User: Which surface does this minibinder cover on its target, a branched-chain amino acid transport system ATP-binding protein from Actinomycetota?

Target: MPMLEVENLSVVYGGIRAVRNLSFHVNEGEVVTILGANGAGKSSTMNAVMGLAPSDPSSSIRFNGTAVEKLPTEKISKLGMTLTPEGRRVFPQLTVEENLRMGAISLGRRGSAAELKESAFTRFPILAQRRTQFAGTLSGGEQQQLAIARSLMSAPRLLLLDEPSLGLAPQVVEFIFDLLKQLSEEGVTILLVEQNVDQALAIADRGYVLASGELQLEGKATDLRASSGIERAYLGLGAV

Starting binder: MFTKEEKKKRNKESIKKLNEAVRNKEIKSIKKEGEFIIIKFKDGSQIIILIYDDEEDDITIIRFVLEPAN

Predicted starting complex, target first:
């Protein structure tokens, strides 16, 4: 049974239909990626799943069998879905450690905040080195690591990441994707939105390719990497 | 690393800023979530207060963030 089931998702956002009848699923323990250029509907999909954007009434979103399309974001987060949003959304006036502590707000009974904090410092050595430093003084790559580490403080069952590599140096991008692969190997379920096709598919099990709010193709990551289907979908050369 | 005196100064500044942030706002609800106190206001904004004991000094640390309405 899929952990996340999304059926016929439609989202009107800022006066435009950002997502049109999108269906996809994520199985427990999977890494699934949603790919596409800017404007393809990736962030609107993530926001709708998290209750940050309204979905059309025909849309169905279920998490571990529970309908979530009408729940406020706070309740969705308490169920174990956590979004690391686009950009580096740190609390700049708080230290690194204090930013991590803030991530436990929706932890509930899934774990121990103290144990998760120590695990975060083990997993992100740079954050341990800078634990008393104000988050606003970190580099962009360090802030992105902190944003991800903060999301892990909720002990998510499903971790959603919205373009975590955007605007970062190649070394930092490589570290982030290696980290996501490691999290997946530890059993974290991941839904990853990315423009970086090669890096995303290298760690994903399956992918969905969007263009203009519509699904163009989907499949196993290995099949997508071996095929010209993504290029054809992007160029508008669909089936005749 | 902050000294104990710096930690005390940051607490005082945090309380001062918290007072400024709540001025002229009407409270909708207050609840406790683990080590957090969450104050929601009628305008849809909220304050999340983090309170914890320092690991090195005999001092309680108080911080908060203001989250604007959607």
């Amino acid at each position: 049974m899929p952990m996340l089931e999304v059926e016929n998702l439609s989202v009107v956002y800022g006066g435009i239909r950002a997502v049109r009848n999108l269906s996809f699923h994520v199985n427990e323990g999977e890494v699934v990626t949603i790919l596409g250029a800017n404007g393809a509907g990736k962030s609107s999909t993530m926001n709708a799943v998290m209750g940050l954007a309204p979905s059309d009434p025909s849309s169905s979103i279920r998490f571990n069998g529970t309908a979530v399309e009408k729940l406020p974001t706070e309740k969705i987060s308490k169920l174990g879905m956590t979004l690391t949003p686009e950009g580096r959304r740190v609390f700049p006036q708080l230290t690194v450690e204090e930013n991590l502590r803030m991530g436990a707000i929706s932890l509930g009974r899934r774990g121990s905040a103290a144990e998760l904090k120590e695990s975060a410092f083990t997993r992100f050595p740079i954050l341990a080195q800078r634990r008393t430093q104000f988050a606003g003084t970190l580099s962009g790559g360090e802030q992105q690591q902190l944003a991800i580490a903060r999301s892990l403080m909720s002990a998510p069952r499903l971790l959603l990441l919205d373009e975590p590599s955007l605007g970062l140096a190649p070394q930092v991008v490589e570290f982030i994707f290696d980290l996501l692969k490691q999290l997946s190997e530890e059993g974290v379920t991941i839904l990853l939105v990315e423009q970086n096709v090669d890096q995303a598919l290298a760690i994903a099990d399956r992918g969905y390719v969007l263009a203009s709010g519509e699904l163009q193709l989907e499949g196993k990551a290995t099949d997508l990497r071996a095929s010209s289907g993504i290029e054809r979908a992007y160029l508008g050369l669909g089936a005749v | 690393m902050f000294t104990k005196e710096e930690k005390k100064k940051r607490n005082k500044e945090s309380i001062k800023k918290l007072n400024e942030a709540v001025r002229n706002k009407e409270i909708k609800s207050i609840k406790k979530e683990g080590e957090f106190i969450i104050i929601k206001f009628k305008d849809g904004s909220q304050i999340i207060i983090l309170i914890y004991d320092d690991e090195e000094d005999d001092i309680t640390i108080i911080r908060f963030v203001l989250e604007p309405a959607n």

Reply: It covers a helical patch where the target's hydrophobic M102, A104 and I105 lie beside charged E98 and R101, along with loop residues F91, L94 and F134. Every structure and binding outcome here is computed, not measured.

User: Does the binder mutation L50Q retain, exceed or fall short of the starting design's binding?

Reply: It is predicted to fall far short. L50, on the third strand, rests against the target's E98, R101 and M102. Glutamine leaves no reliable pose, perhaps because a polar amide is costly to bury there.

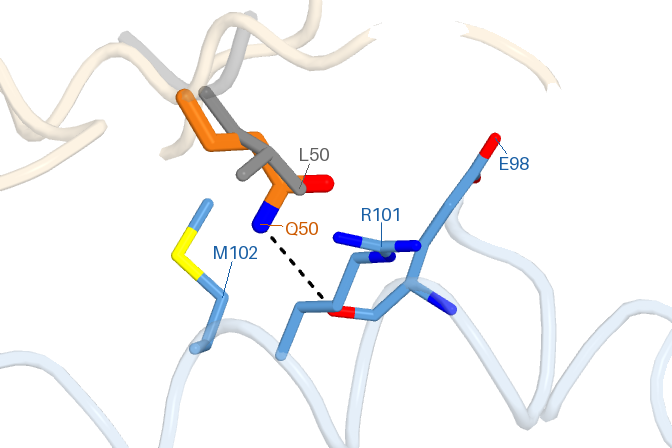
L50Q beside target E98, R101 and M102, with the old side chain gray, the new one orange and target residues blue. Each close-up shows one of several predicted models, with close polar atoms joined by dashes; the text goes by what most predictions agree on, which may be fewer bonds.

User: How does F36L compare with the start?

Reply: It outperforms it in predicted affinity and becomes the working design. On the second strand, F36 touches the target's R101, M102, A104 and I105, whereas leucine keeps only M102 and I105. The smaller side chain may fit more comfortably.

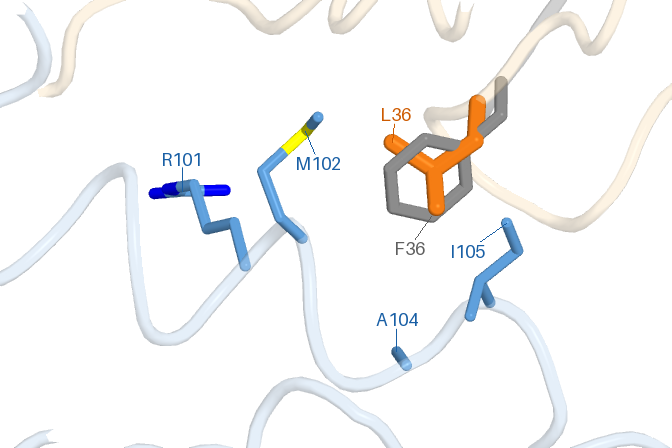
F36L with target R101, M102, A104 and I105.

User: Does L50H gain or lose affinity against that working design?

Reply: It loses a great deal of predicted affinity. Histidine trades the target's E98 for I105, and the binder shifts, separating its F2 and R10 from target F134. A polar ring seems a poor substitute for leucine.

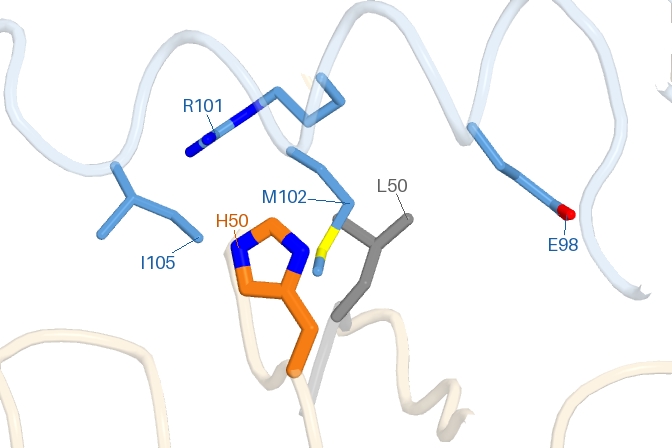
L50H with target E98, R101, M102 and I105.

User: Does L50I leave affinity intact?

Reply: No, computed affinity drops sharply. Of leucine's three target partners, isoleucine keeps just M102, and the pose moves again. Both residues are hydrophobic and equal in size, so shape probably matters: isoleucine branches closer to the backbone.

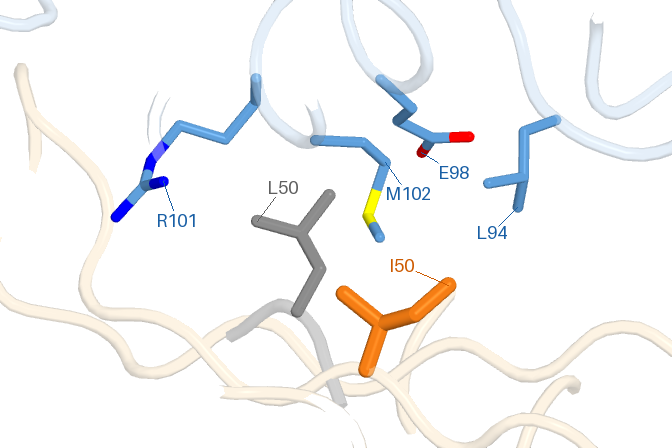
L50I with target L94, E98, R101 and M102.

User: Does K25R do anything to binding?

Reply: Not really, it is predicted to be neutral. Neither lysine nor arginine in this binder loop touches the target consistently, and the charge is conserved. The working design keeps K25.

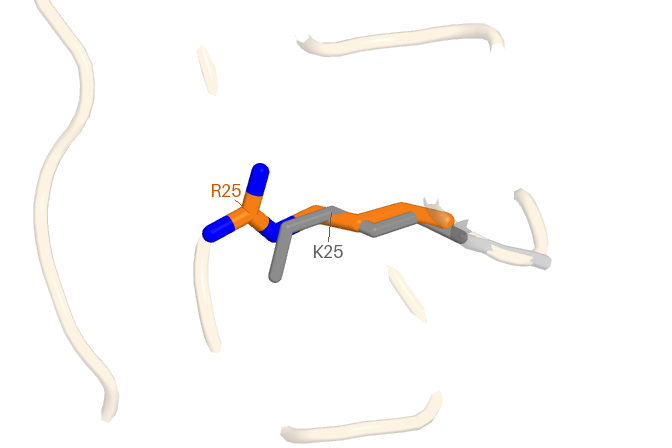
K25R, with no target residue near enough to draw.

User: Does R63N strengthen the binder's hold?

Reply: No, modelled binding gets much weaker. R63, on the fourth strand, lies against the target's L94 and forms a salt bridge with E98. Asparagine gives no dependable pose; it may be too short here, or ill suited to a strand.

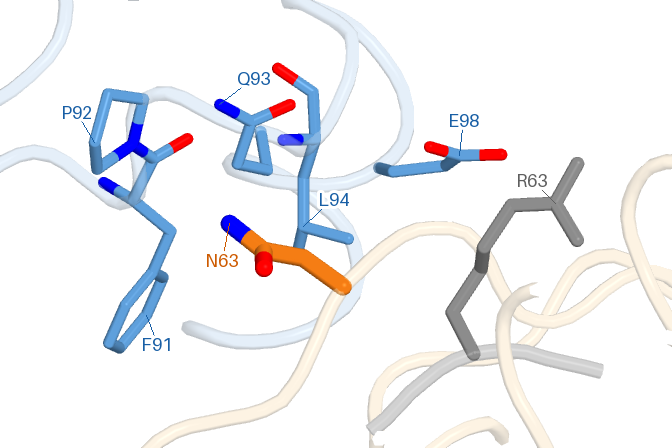
R63N overlaid on the earlier pose, near target F91, L94 and E98.

User: Does L36Y exceed, match or fall short of the working design?

Reply: It falls short in predicted binding. Tyrosine adds contacts with the target's R101 and A104, including a hydrogen bond to the R101 backbone. However, binder L50 and Y52 lose touch with target E98, costing Y52 its hydrogen bond. The ring may gain its contacts at its neighbors' expense.

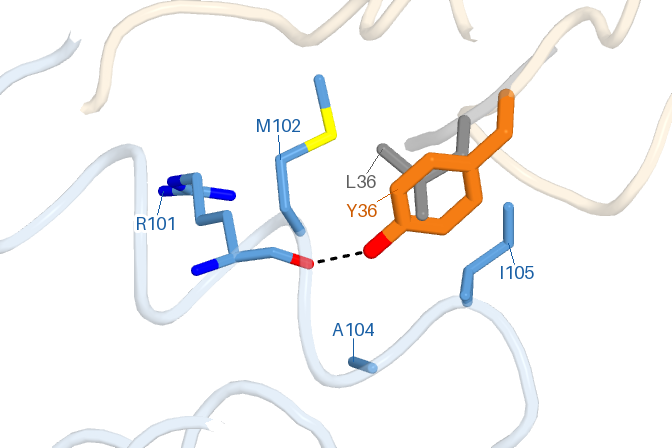
L36Y with target R101, M102, A104 and I105.

User: How does a variant with both E35R and L50K compare?

Reply: Its predicted affinity is far lower, with no convincing pose. E35, in a binder loop, forms a salt bridge with the target's R101, which L50 also touches. Both mutations put positive charge near that arginine, so repulsion is plausible, but their effects cannot be separated.

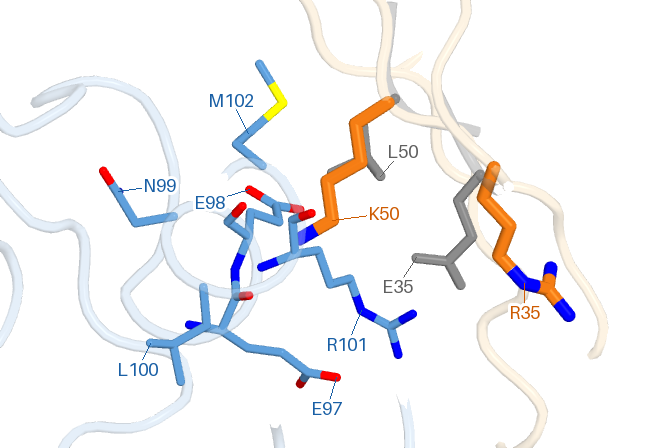
E35R and L50K overlaid on the earlier pose, near target E98, R101 and M102.

User: Does K25G gain or lose affinity?

Reply: It loses heavily in the prediction. Position 25 still has no stable target contact, and binder E55 coming near the like-charged target E118 hardly explains so large a drop. Since arginine is tolerated, glycine may loosen the loop or remove a useful charge.

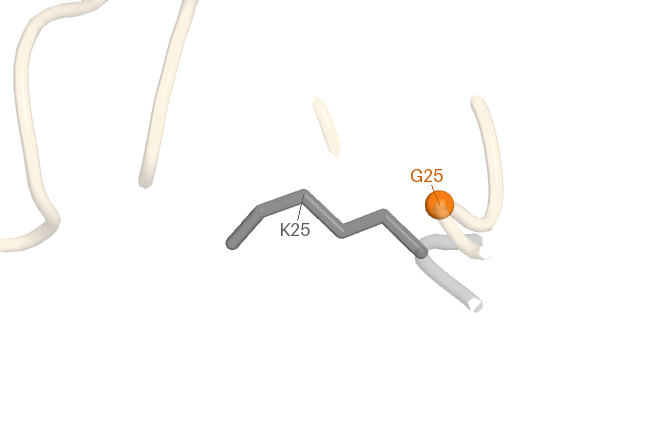
K25G, with no target residue close enough to show.

User: Does L36W preserve affinity?

Reply: No, predicted affinity falls steeply. Tryptophan reaches the target's R101 and A104 as well as leucine's partners, M102 and I105. All three aromatics touch more residues than leucine yet fare worse, suggesting limited room.

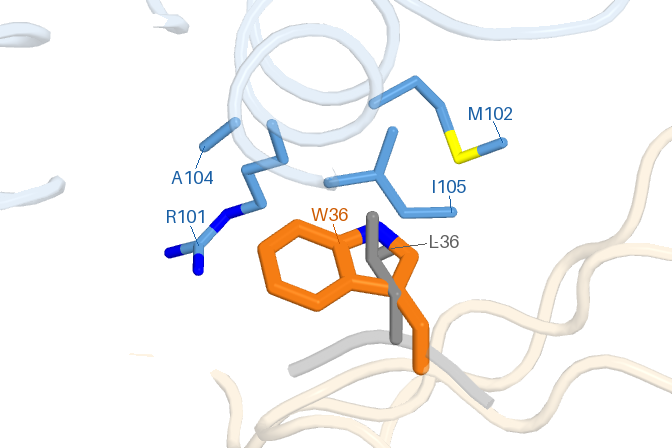
L36W with target R101, M102, A104 and I105.

User: Do R63Q and E67L together do anything to binding?

Reply: Yes, they are predicted to strengthen it, and both enter the working design. Glutamine keeps the contact with target L94 but gives up the E98 salt bridge, so that bridge is dispensable in this variant. Position 67, on the same strand, only grazes target F91 before and after, and binder L50 loses contact with M102. These changes do not explain the gain, and neither mutation can be credited alone.

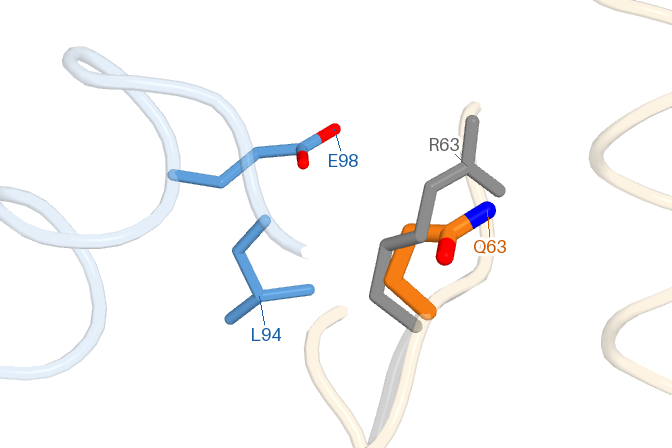
R63Q with target L94 and E98.

User: Does combining F2L and E55N tighten the hold?

Reply: No, computed binding stays roughly where it is, and neither is kept. Leucine, in the binder's N-terminal loop, meets target F134 as phenylalanine does. Asparagine at loop position 55 gives up salt bridges with the target's K117 and R131 but also escapes the like charges of E97 and E118. Those effects may cancel, as may the two mutations.

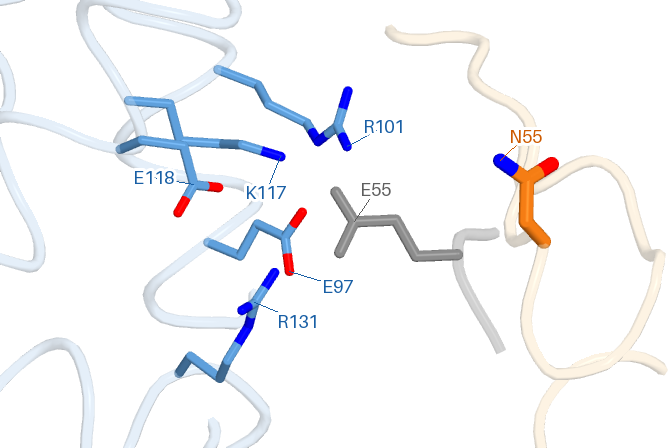
E55N with target E97, R101, K117, E118 and R131.

User: Does F2M retain, exceed or fall short of the working design's binding?

Reply: It is predicted to exceed it, so M2 is carried forward. The target partner remains F134. Flexible methionine may settle better against that ring, though the contacts alone do not show why.

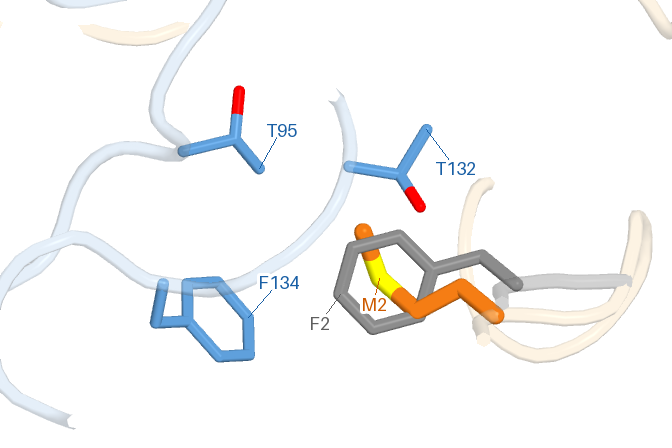
F2M with target T95, T132 and F134.

User: How does R10L compare?

Reply: It falls far below the working design in predicted affinity. From the binder's first helix, R10 forms a salt bridge with target E98, hydrogen bonds to the Q93 backbone and leans on F134. Leucine can make neither polar interaction, which probably explains why no trustworthy pose emerges.

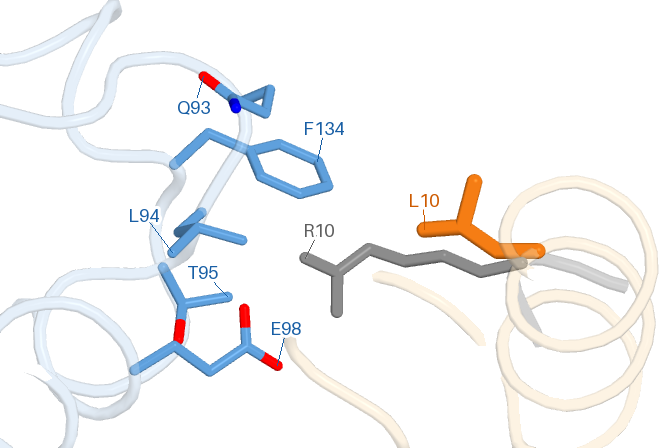
R10L overlaid on the earlier pose, near target Q93, E98 and F134.

User: Does V65Y gain or lose affinity?

Reply: It loses much of its predicted affinity. V65, on the fourth strand, nestles among the target's F91, L94 and M102, while tyrosine touches only F91. Its ring is probably too bulky for that hollow.

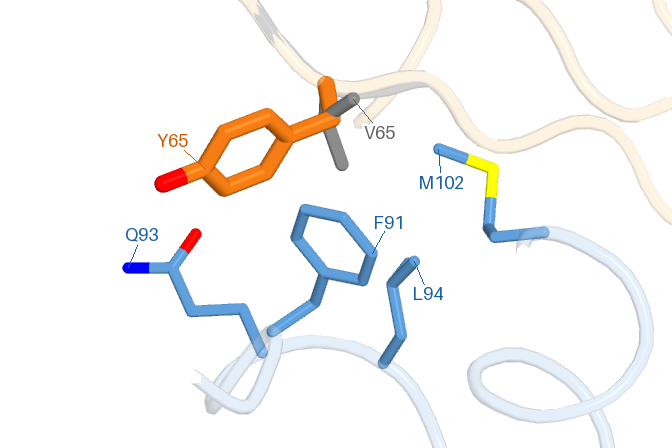
V65Y with target F91, Q93, L94 and M102.

User: Which design is best overall?

Reply: The one carrying F2M, F36L, R63Q and E67L. It has a confidently modelled interface and is predicted to bind far better than the start.

Final binder: MMTKEEKKKRNKESIKKLNEAVRNKEIKSIKKEGELIIIKFKDGSQIIILIYDDEEDDITIIQFVLLPAN

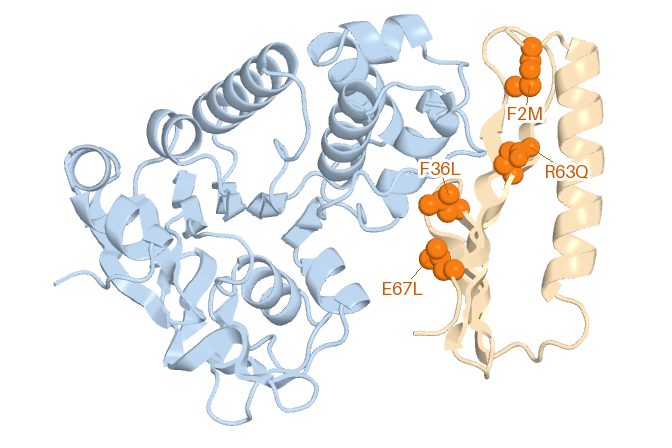
The final complex, with the target pale blue, the binder pale orange and side chains differing from the start as orange spheres.

User: What does this target want from a binder?

Reply: The predictions favor compact hydrophobic side chains on the binder's strands: L36 against the target's M102 and I105, L50 against E98 and R101, and V65 among F91, L94 and M102. Around these, they favor R10 for its polar bonds to E98 and Q93, methionine at position 2 against F134, and Q63 paired with L67. Binder I38 and I48 also cover I105, while Y52 bonds to E98 and E35 to R101, though none is tested alone.

They disfavor aromatics at binder position 36, tyrosine at 65, polar residues or isoleucine at 50, leucine at 10, asparagine at 63, and glycine at 25, even though that position lies off the interface. Good fit appears to matter more than extra contacts.